User: How does this antibody Fv sit on its target, a DUF5776 domain-containing protein from Levilactobacillus brevis?

Target: MSLTSSSQTFSTSSSTTKATTQKTNEQNVKQQLIKSLTKLGSVSFDTQSKTYTLTVTNQSLKKTIAALNQDPSQAKAAKWPKFTNNFAKTSQSLKQALGRGYTFVIRVGHQSPVLVYKDGFVTKNKFES

Starting design: VH: EVQLLESGGGLVQPGGSLRLSCAASGFTFDLFWASWVRQAPGKGLEWVSAINTILNVTYYADSVKGRFTISRDNSKNTLYLQMNSLRAEDTAVYYCAKEDYTDEYWGQGTLVTVSS VL: DIQMTQSPSSLSASVGDRVTITCRASQSIGNLLNWYQQKPGKAPKLLIYAADSLDSGVPSRFSGSGSGTDFTLTISSLQPEDFATYYCQQEYNKDKLTFGQGTKVEIK

A model of the two together, with the target as the first chain:
């Protein structure tokens, strides 16, 4: 069942069909991310910015991020680079599934992101340059 | 502790098929990334295939694309490699590997021999 | 595809020697370079990730350096358990991971 059944009131010919197909793909990816990342946090998607956001709720990861906010020199000891690279692989898979231009963000609460990725590459890493 | 155990290797003629399995056991949650890496006798490591288990996106080396298929069954915590149209150059020990958030695990390998 | 070239292909060394192995990528890979150790009949073991970060439990005599295209693995004082084959591996191109051809470190 399409999650966008009410969108039919806005449909026009082939360009509306293309946009609806991509919206379906975006929603399917969102549901996969929600399912796969449920132990780390909640996942949202903003259609205008093409951004998937993992908002961390896992207490151990929140404690690690809080410790790194206090002392970023501990990033290697906390295995932050390995964690960061694992999510770069997720960003690469987003590119393969949806095409270029999608952003993946990791944050705690409403704070600024600790990690931002685009097209398989990290573009912001709060604890490493 | 996570353990990986490969199985399904053996002797097969060229053109034949085998299905390799990699069973994971322990207290570990879902895999981020799982892969197959092979090593021909006396040779170096060659990456074969991978799957991003978060998004179910698969990747293949050119040497196996179209012949091998990586898949998984999360209910059995098992990774598979279906190998079709086998060739002599596919003879190798096949390792499975997986990543958890910060850790990496390898199996002991299973030998595949492709010969007449 | 990103080619990884290791040097030397093999070397002979004595316990206590300083050993240096190099790895060159055919294009810039940033710091997305891993080093693995493999002993005969065993699976590879991750030593270093992100060019210079030691994996858990890896002795401090191992170190990695480099970025871009040129990378180095150093063993500051070789121990009997370090006689093995070492591989570099790039993770920059996540669609097609590649290993170097390996460097065998043998007892002199």
């Amino acid at each position: 069942m399409s999650l966008t059944s009410s969108s039919q009131t806005f449909s026009t010919s082939s360009s509306t069909t293309k946009a609806t197909t991509q919206k379906t793909n975006e929603q399917n990816v969102k549901q996969q991310l929600i399912k796969s990342l449920t132990k780390l946090g909640s996942v949202s998607f903003d259609t205008q910015s093409k951004t998937y956001t993992l908002t961390v709720t896992n207490q151990s990861l929140k404690k690690t991020i809080a410790a790194l906010n206090q002392d970023p020199s501990q990033a290697k000891a906390a295995k932050w680079p390995k964690f960061t690279n694992n999510f770069a692989k997720t960003s690469q898979s987003l590119k393969q599934a949806l095409g270029r231009g999608y952003t993946f963000v990791i944050r705690v609460g409403h704070q600024s992101p600790v990690l931002v990725y685009k097209d398989g590459f990290v573009t912001k890493n709060k604890f490493e340059s | 502790e996570v353990q990986l155990l490969e199985s399904g290797g053996g002797l097969v003629q060229p053109g034949g098929s085998l299905r390799l399995s990699c069973a994971a056991s322990g207290f570990t949650f879902d895999l981020f990334w799982a892969s197959w890496v092979r090593q021909a006798p006396g040779k170096g490591l060659e990456w074969v295939s991978a799957i991003n288990t978060i998004l179910n996106v698969t990747y293949y080396a050119d040497s196996v694309k179209g012949r091998f298929t990586i898949s998984r069954d999360n209910s059995k915590n098992t990774l598979y490699l279906q190998m079709n149209s086998l060739r002599a150059e596919d003879t190798a020990v096949y390792y499975c590997a997986k990543e958890d958030y910060t850790d990496e695990y390898w199996g002991q390998g299973t030998l595949v021999t492709v010969s007449s | 595809d990103i080619q990884m070239t290791q040097s030397p292909s093999s070397l002979s060394a004595s316990v206590g020697d300083r050993v240096t192995i190099t790895c060159r990528a055919s294009q810039s890979i940033g710091n997305l370079l891993n080093w693995y150790q493999q002993k005969p009949g065993k699976a590879p073991k991750l030593l270093i990730y992100a060019a210079d970060s030691l994996d858990s439990g890896v002795p401090s005599r191992f170190s990695g350096s480099g970025s871009g295209t040129d990378f180095t693995l150093t063993i500051s004082s070789l121990q009997p358990e370090d006689f093995a084959t070492y591989y570099c591996q790039q993770e920059y191109n996540k669609d097609k991971l590649t290993f170097g051809q390996g460097t065998k470190v043998e007892i002199k």

Model: It covers a mostly helical, lysine-rich surface. CDR-H2 lies against target L33, S36 and S93, acidic CDR-H3 residues pair with target K79, K82 and K89, and CDR-L3 reaches target F121. Numbering is sequential along each chain. All structures and outcomes here are computed rather than measured, so real binding may differ.

User: Should VH I54V with VH Y59H bind worse than the start?

Model: Yes, it is predicted to bind worse, so the start stays. VH I54 rests on target S36, and VH Y59 hydrogen-bonds to target S93. The mutant cannot be placed reliably, so its contacts are unknown, and neither mutation can be singled out.

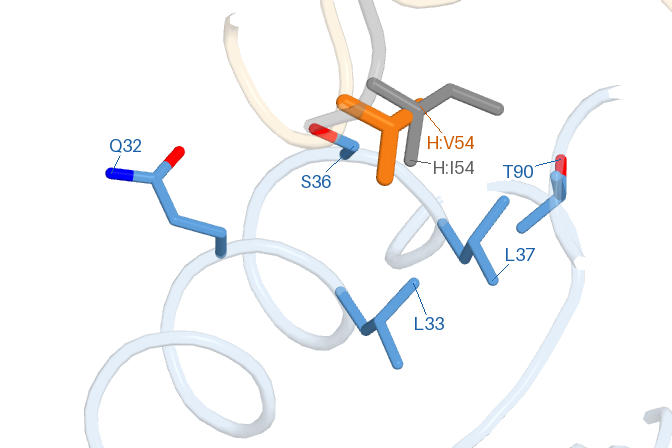
VH I54V near target L33, S36 and L37, with the old side chain gray, the new orange and target residues blue. Here and below, any dashes link polar atoms that lie close in one sampled model; the text follows the consensus of the predictions, so the two can differ.

User: Which way does affinity move with VL Y49F?

Model: Predicted affinity stays put, and the mutation is dropped. Without its hydroxyl, this framework ring still meets target K82 and adds K79 and P81, to no evident benefit.

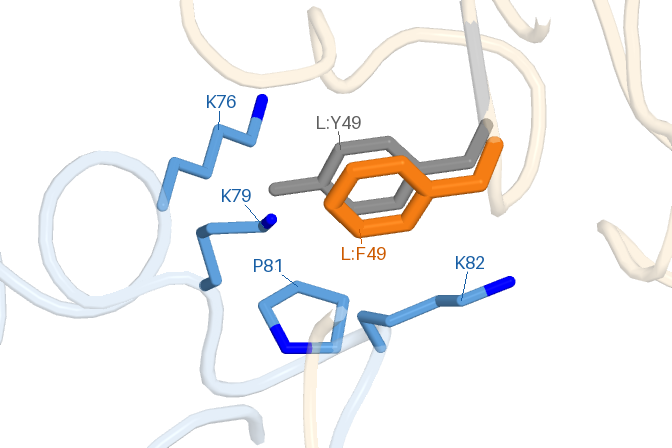
VL Y49F with target K79, P81 and K82.

User: Should I worry about VH F32N with VL Y49Q?

Model: No, predicted binding improves, making this the best design so far. In CDR-H1, VH N32 touches target N86 instead of F87, while VL Q49 stays against target K82. VH Y101 gains contacts with target F83 and F87, perhaps using room the phenylalanine vacates, though the mutations' effects cannot be separated.

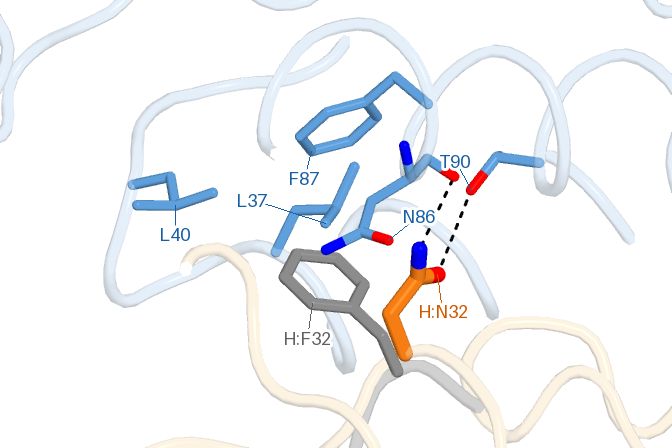
VH F32N with target N86 and F87.

User: Would adding VL Y92L hurt the grip?

Model: Yes, the modelled grip weakens, so tyrosine stays. Its ring in CDR-L3 lies against target F121, which the shorter leucine only grazes, a likely reason for the loss.

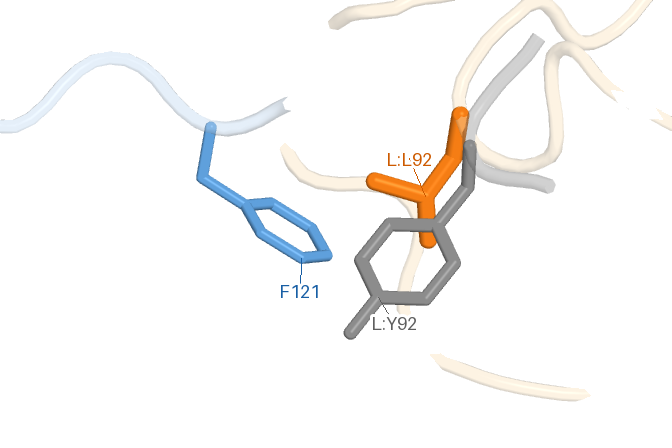
VL Y92L with target F121.

User: Should VH N32G with VH I54N bind worse than the best design so far?

Model: Yes, far worse by prediction, and both are dropped. VH N32 contacts target N86, and VH I54 contacts target S36 and L37. Removing one side chain and making the other polar may undo that packing, but there is no dependable model of the new contacts.

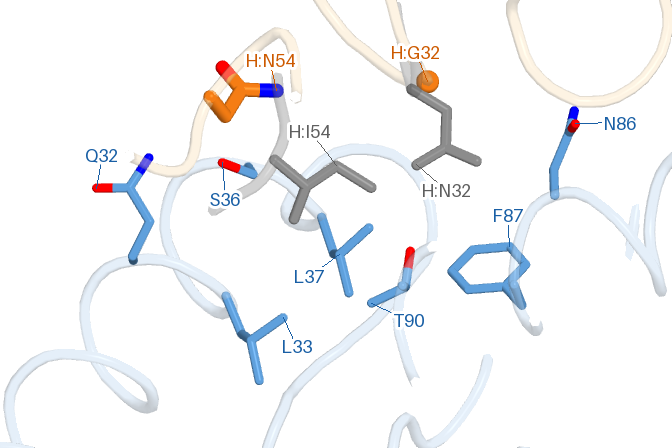
VH N32G and I54N laid onto the earlier design's pose, near target S36, L37 and N86.

User: Where does VH N52D take affinity?

Model: Sharply upward in the prediction, giving the best design so far. Like asparagine, this CDR-H2 aspartate touches and hydrogen-bonds to target S93, while VH Y101 loses a backbone hydrogen bond to target N86. These contacts do not explain the gain, though the negative charge may suit nearby target K89.

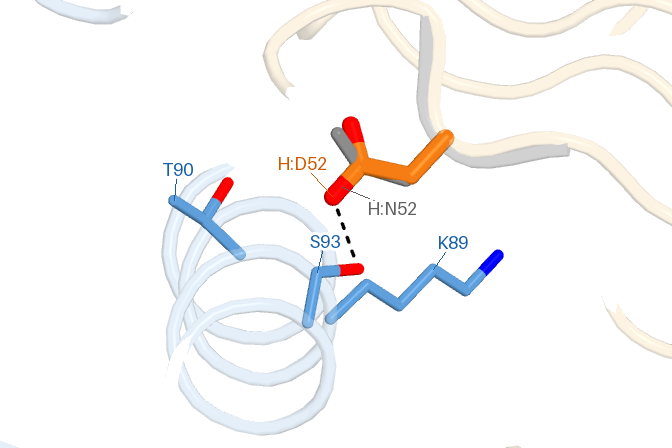
VH N52D with target K89, T90 and S93.

User: Is VH N56D cause for concern?

Model: No, it is expected to leave binding alone, and is not kept. The CDR-H2 asparagine only brushes target Q32, whereas aspartate hydrogen-bonds to it. That bond may merely replace bonds to water.

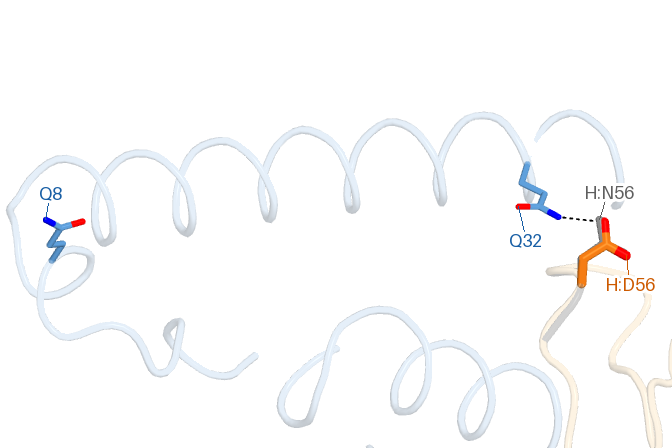
VH N56D with target Q8 and Q32.

User: Would VH Y59F loosen the binder's hold?

Model: Yes, predicted binding is far weaker, so tyrosine remains. Both rings lean from CDR-H2 onto target Q92 and Q96, but phenylalanine loses the hydrogen bond to target S93. The hydroxyl therefore appears important.

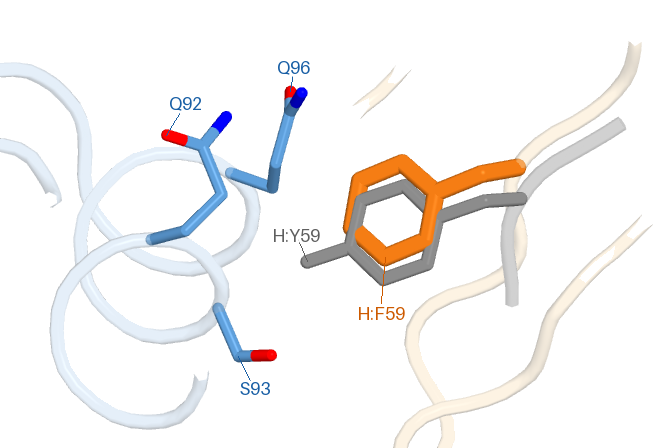
VH Y59F with target Q92, S93 and Q96.

User: Should I expect worse binding from VH D100Y?

Model: No, it is predicted to bind better and becomes the best design so far. This CDR-H3 position trades a backbone hydrogen bond to target N86 for a hydrogen bond to target K39, plausibly through tyrosine's longer reach. VH N32 and W33 also gain hydrogen bonds to the target backbone, although some bonds elsewhere disappear.

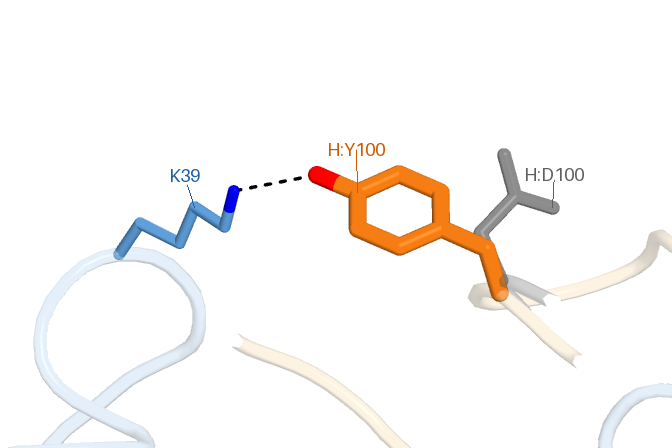
VH D100Y with target K39.

User: Which direction does affinity go with VH D30S?

Model: Steeply downward, as modelled, so aspartate stays. In CDR-H1 it forms a salt bridge with target K39, while uncharged serine finds no lasting partner. Neighbouring VH N32 and W33 lose contacts too, suggesting that the bridge anchors the loop.

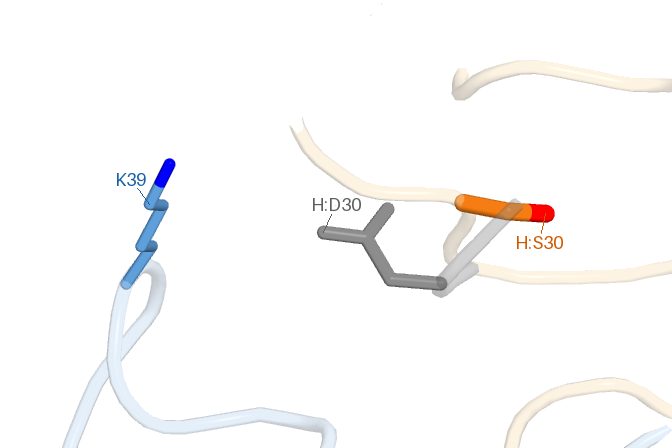
VH D30S with target K39.

User: Should I worry about pairing VH D52H with VH Y101F?

Model: Yes, predicted binding worsens greatly, and neither is kept. VH H52 hydrogen-bonds to target T90 instead of S93, while VH F101 preserves tyrosine's contacts with target L40, F83 and N86. The bridge from VH D30 to target K39 also breaks. The bulkier, largely neutral histidine seems the likelier cause, but no design isolates it.

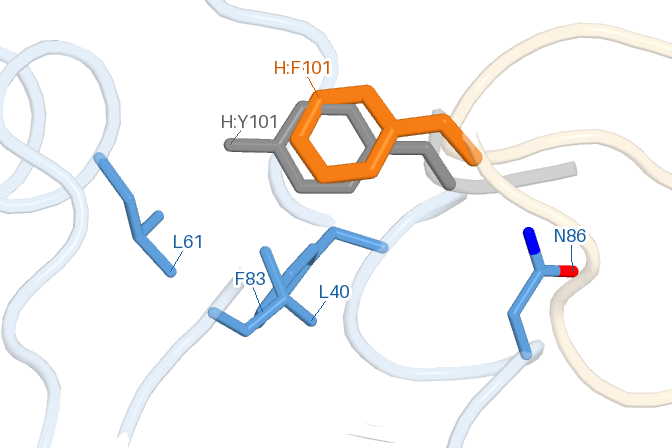
VH Y101F with target L40, F83 and N86.

User: Would VH L55I weaken the grip?

Model: No, computed binding holds steady, and leucine stays. Either isomer nestles from CDR-H2 against target Q32, L33, S93 and L94, so this partly hydrophobic patch seems to accept both shapes.

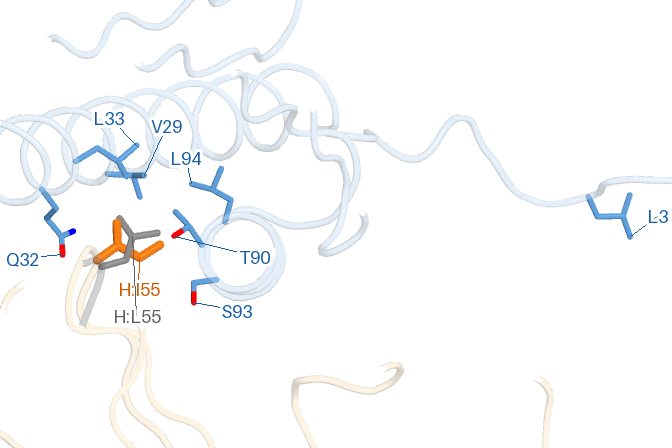
VH L55I with target Q32, L33, S93 and L94.

User: Should VL K94E bind worse than the best design so far?

Model: Yes, the prediction is worse, so lysine remains. Glutamate keeps this CDR-L3 position against target K89 and Q92 but loses target A88 and the hydrogen bond to the G120 backbone. Lysine's length and ability to donate that bond probably matter.

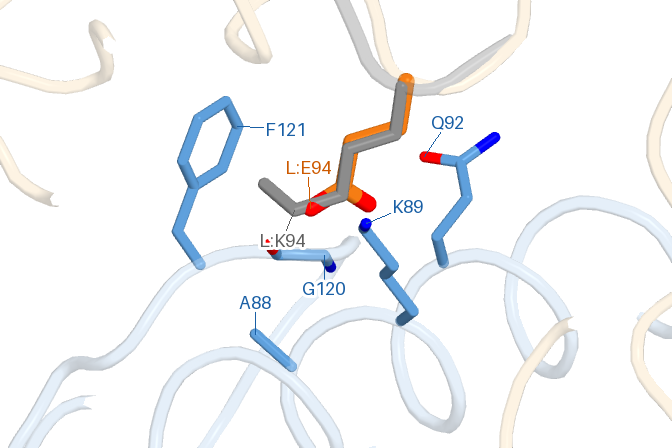
VL K94E with target A88, K89, Q92 and G120.

User: How does affinity shift with VL Y92M?

Model: It is predicted to stay level, and tyrosine is retained. Methionine preserves the contact with target F121 that leucine largely loses, suggesting that reach counts for more than aromaticity.

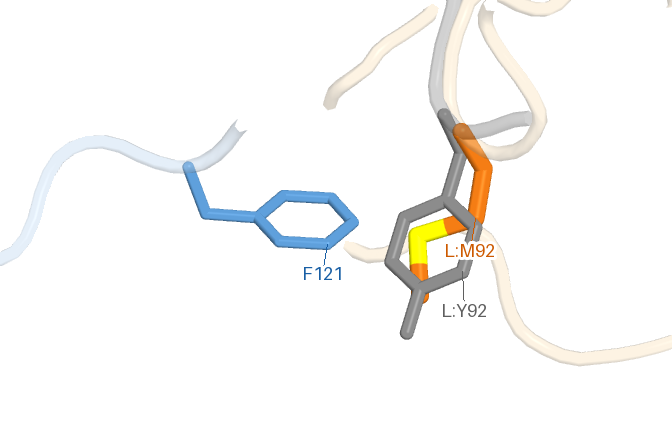
VL Y92M with target F121.

User: Need I be concerned about VH V57I?

Model: No, modelled binding is about the same, so valine stays. The larger CDR-H2 side chain keeps target S93 and Q96 and also reaches A97, apparently too small an addition to matter.

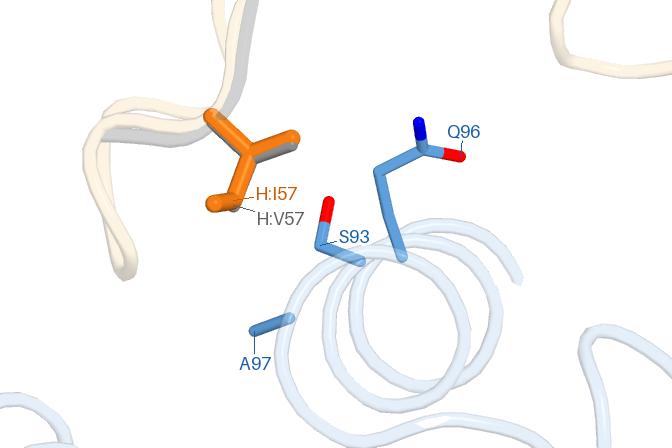
VH V57I with target S93, Q96 and A97.

User: Would VL D52I hurt the hold on the target?

Model: No, binding is expected to hold steady, and the mutation is set aside. Isoleucine gives up this CDR-L2 salt bridge to target K76 and makes no stable contact, so the bridge looks dispensable.

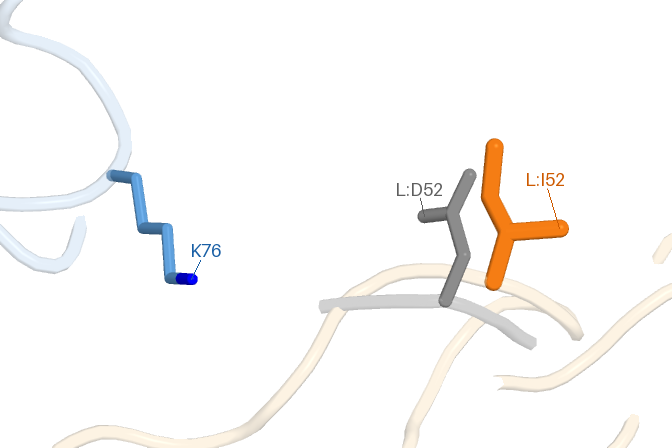
VL D52I with target K76.

User: Should VH D103K make a worse binder?

Model: No, it is predicted to bind about as well, and aspartate stays. Reversing this CDR-H3 charge removes the salt bridge to target K79, evidently at little cost, while the backbone hydrogen bond to target N86 survives.

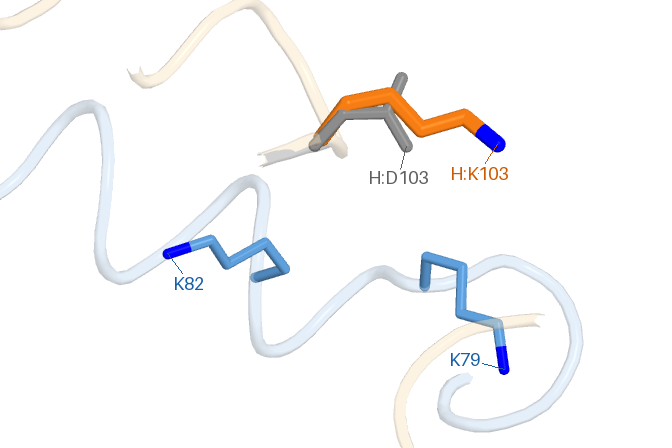
VH D103K with target K79 and K82.

User: Which design is best overall?

Model: The one carrying VH F32N, N52D and D100Y with VL Y49Q. It is predicted to bind far better than the start, with a confidently modelled interface.

Final design: VH: EVQLLESGGGLVQPGGSLRLSCAASGFTFDLNWASWVRQAPGKGLEWVSAIDTILNVTYYADSVKGRFTISRDNSKNTLYLQMNSLRAEDTAVYYCAKEYYTDEYWGQGTLVTVSS VL: DIQMTQSPSSLSASVGDRVTITCRASQSIGNLLNWYQQKPGKAPKLLIQAADSLDSGVPSRFSGSGSGTDFTLTISSLQPEDFATYYCQQEYNKDKLTFGQGTKVEIK

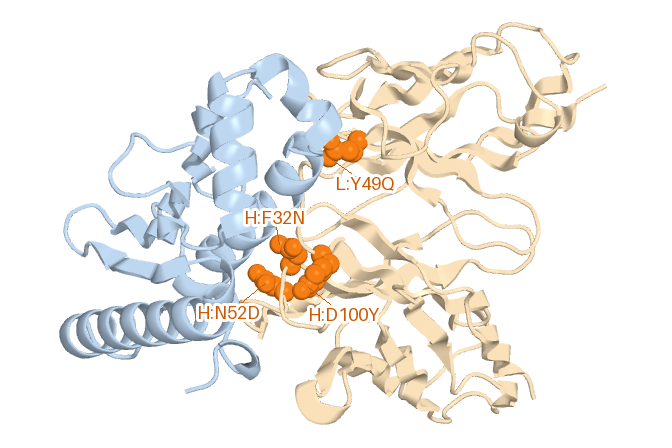
The whole final complex, with the target pale blue, the binder pale orange and side chains that differ from the start as orange spheres.

User: What does this target want from a binder?

Model: The predictions favor well-placed polar partners for target K39 and S93: an acidic VH D30 and a long, hydrogen-bonding VH Y100 for the former, and VH D52 and the hydroxyl of VH Y59 for the latter. They also favor a side chain at VL 92 that reaches target F121, such as tyrosine or methionine, and lysine at VL 94 for the target G120 backbone. VH N32 and VL Q49 are supported only as a pair.

Similar hydrophobic residues are tolerated at VH 55 and 57, and the salt bridges from VL D52 and VH D103 each appear optional. The predictions argue against serine at VH 30, phenylalanine at VH 59, leucine at VL 92 and glutamate at VL 94, and against the VH pairs I54V with Y59H, N32G with I54N, and D52H with Y101F.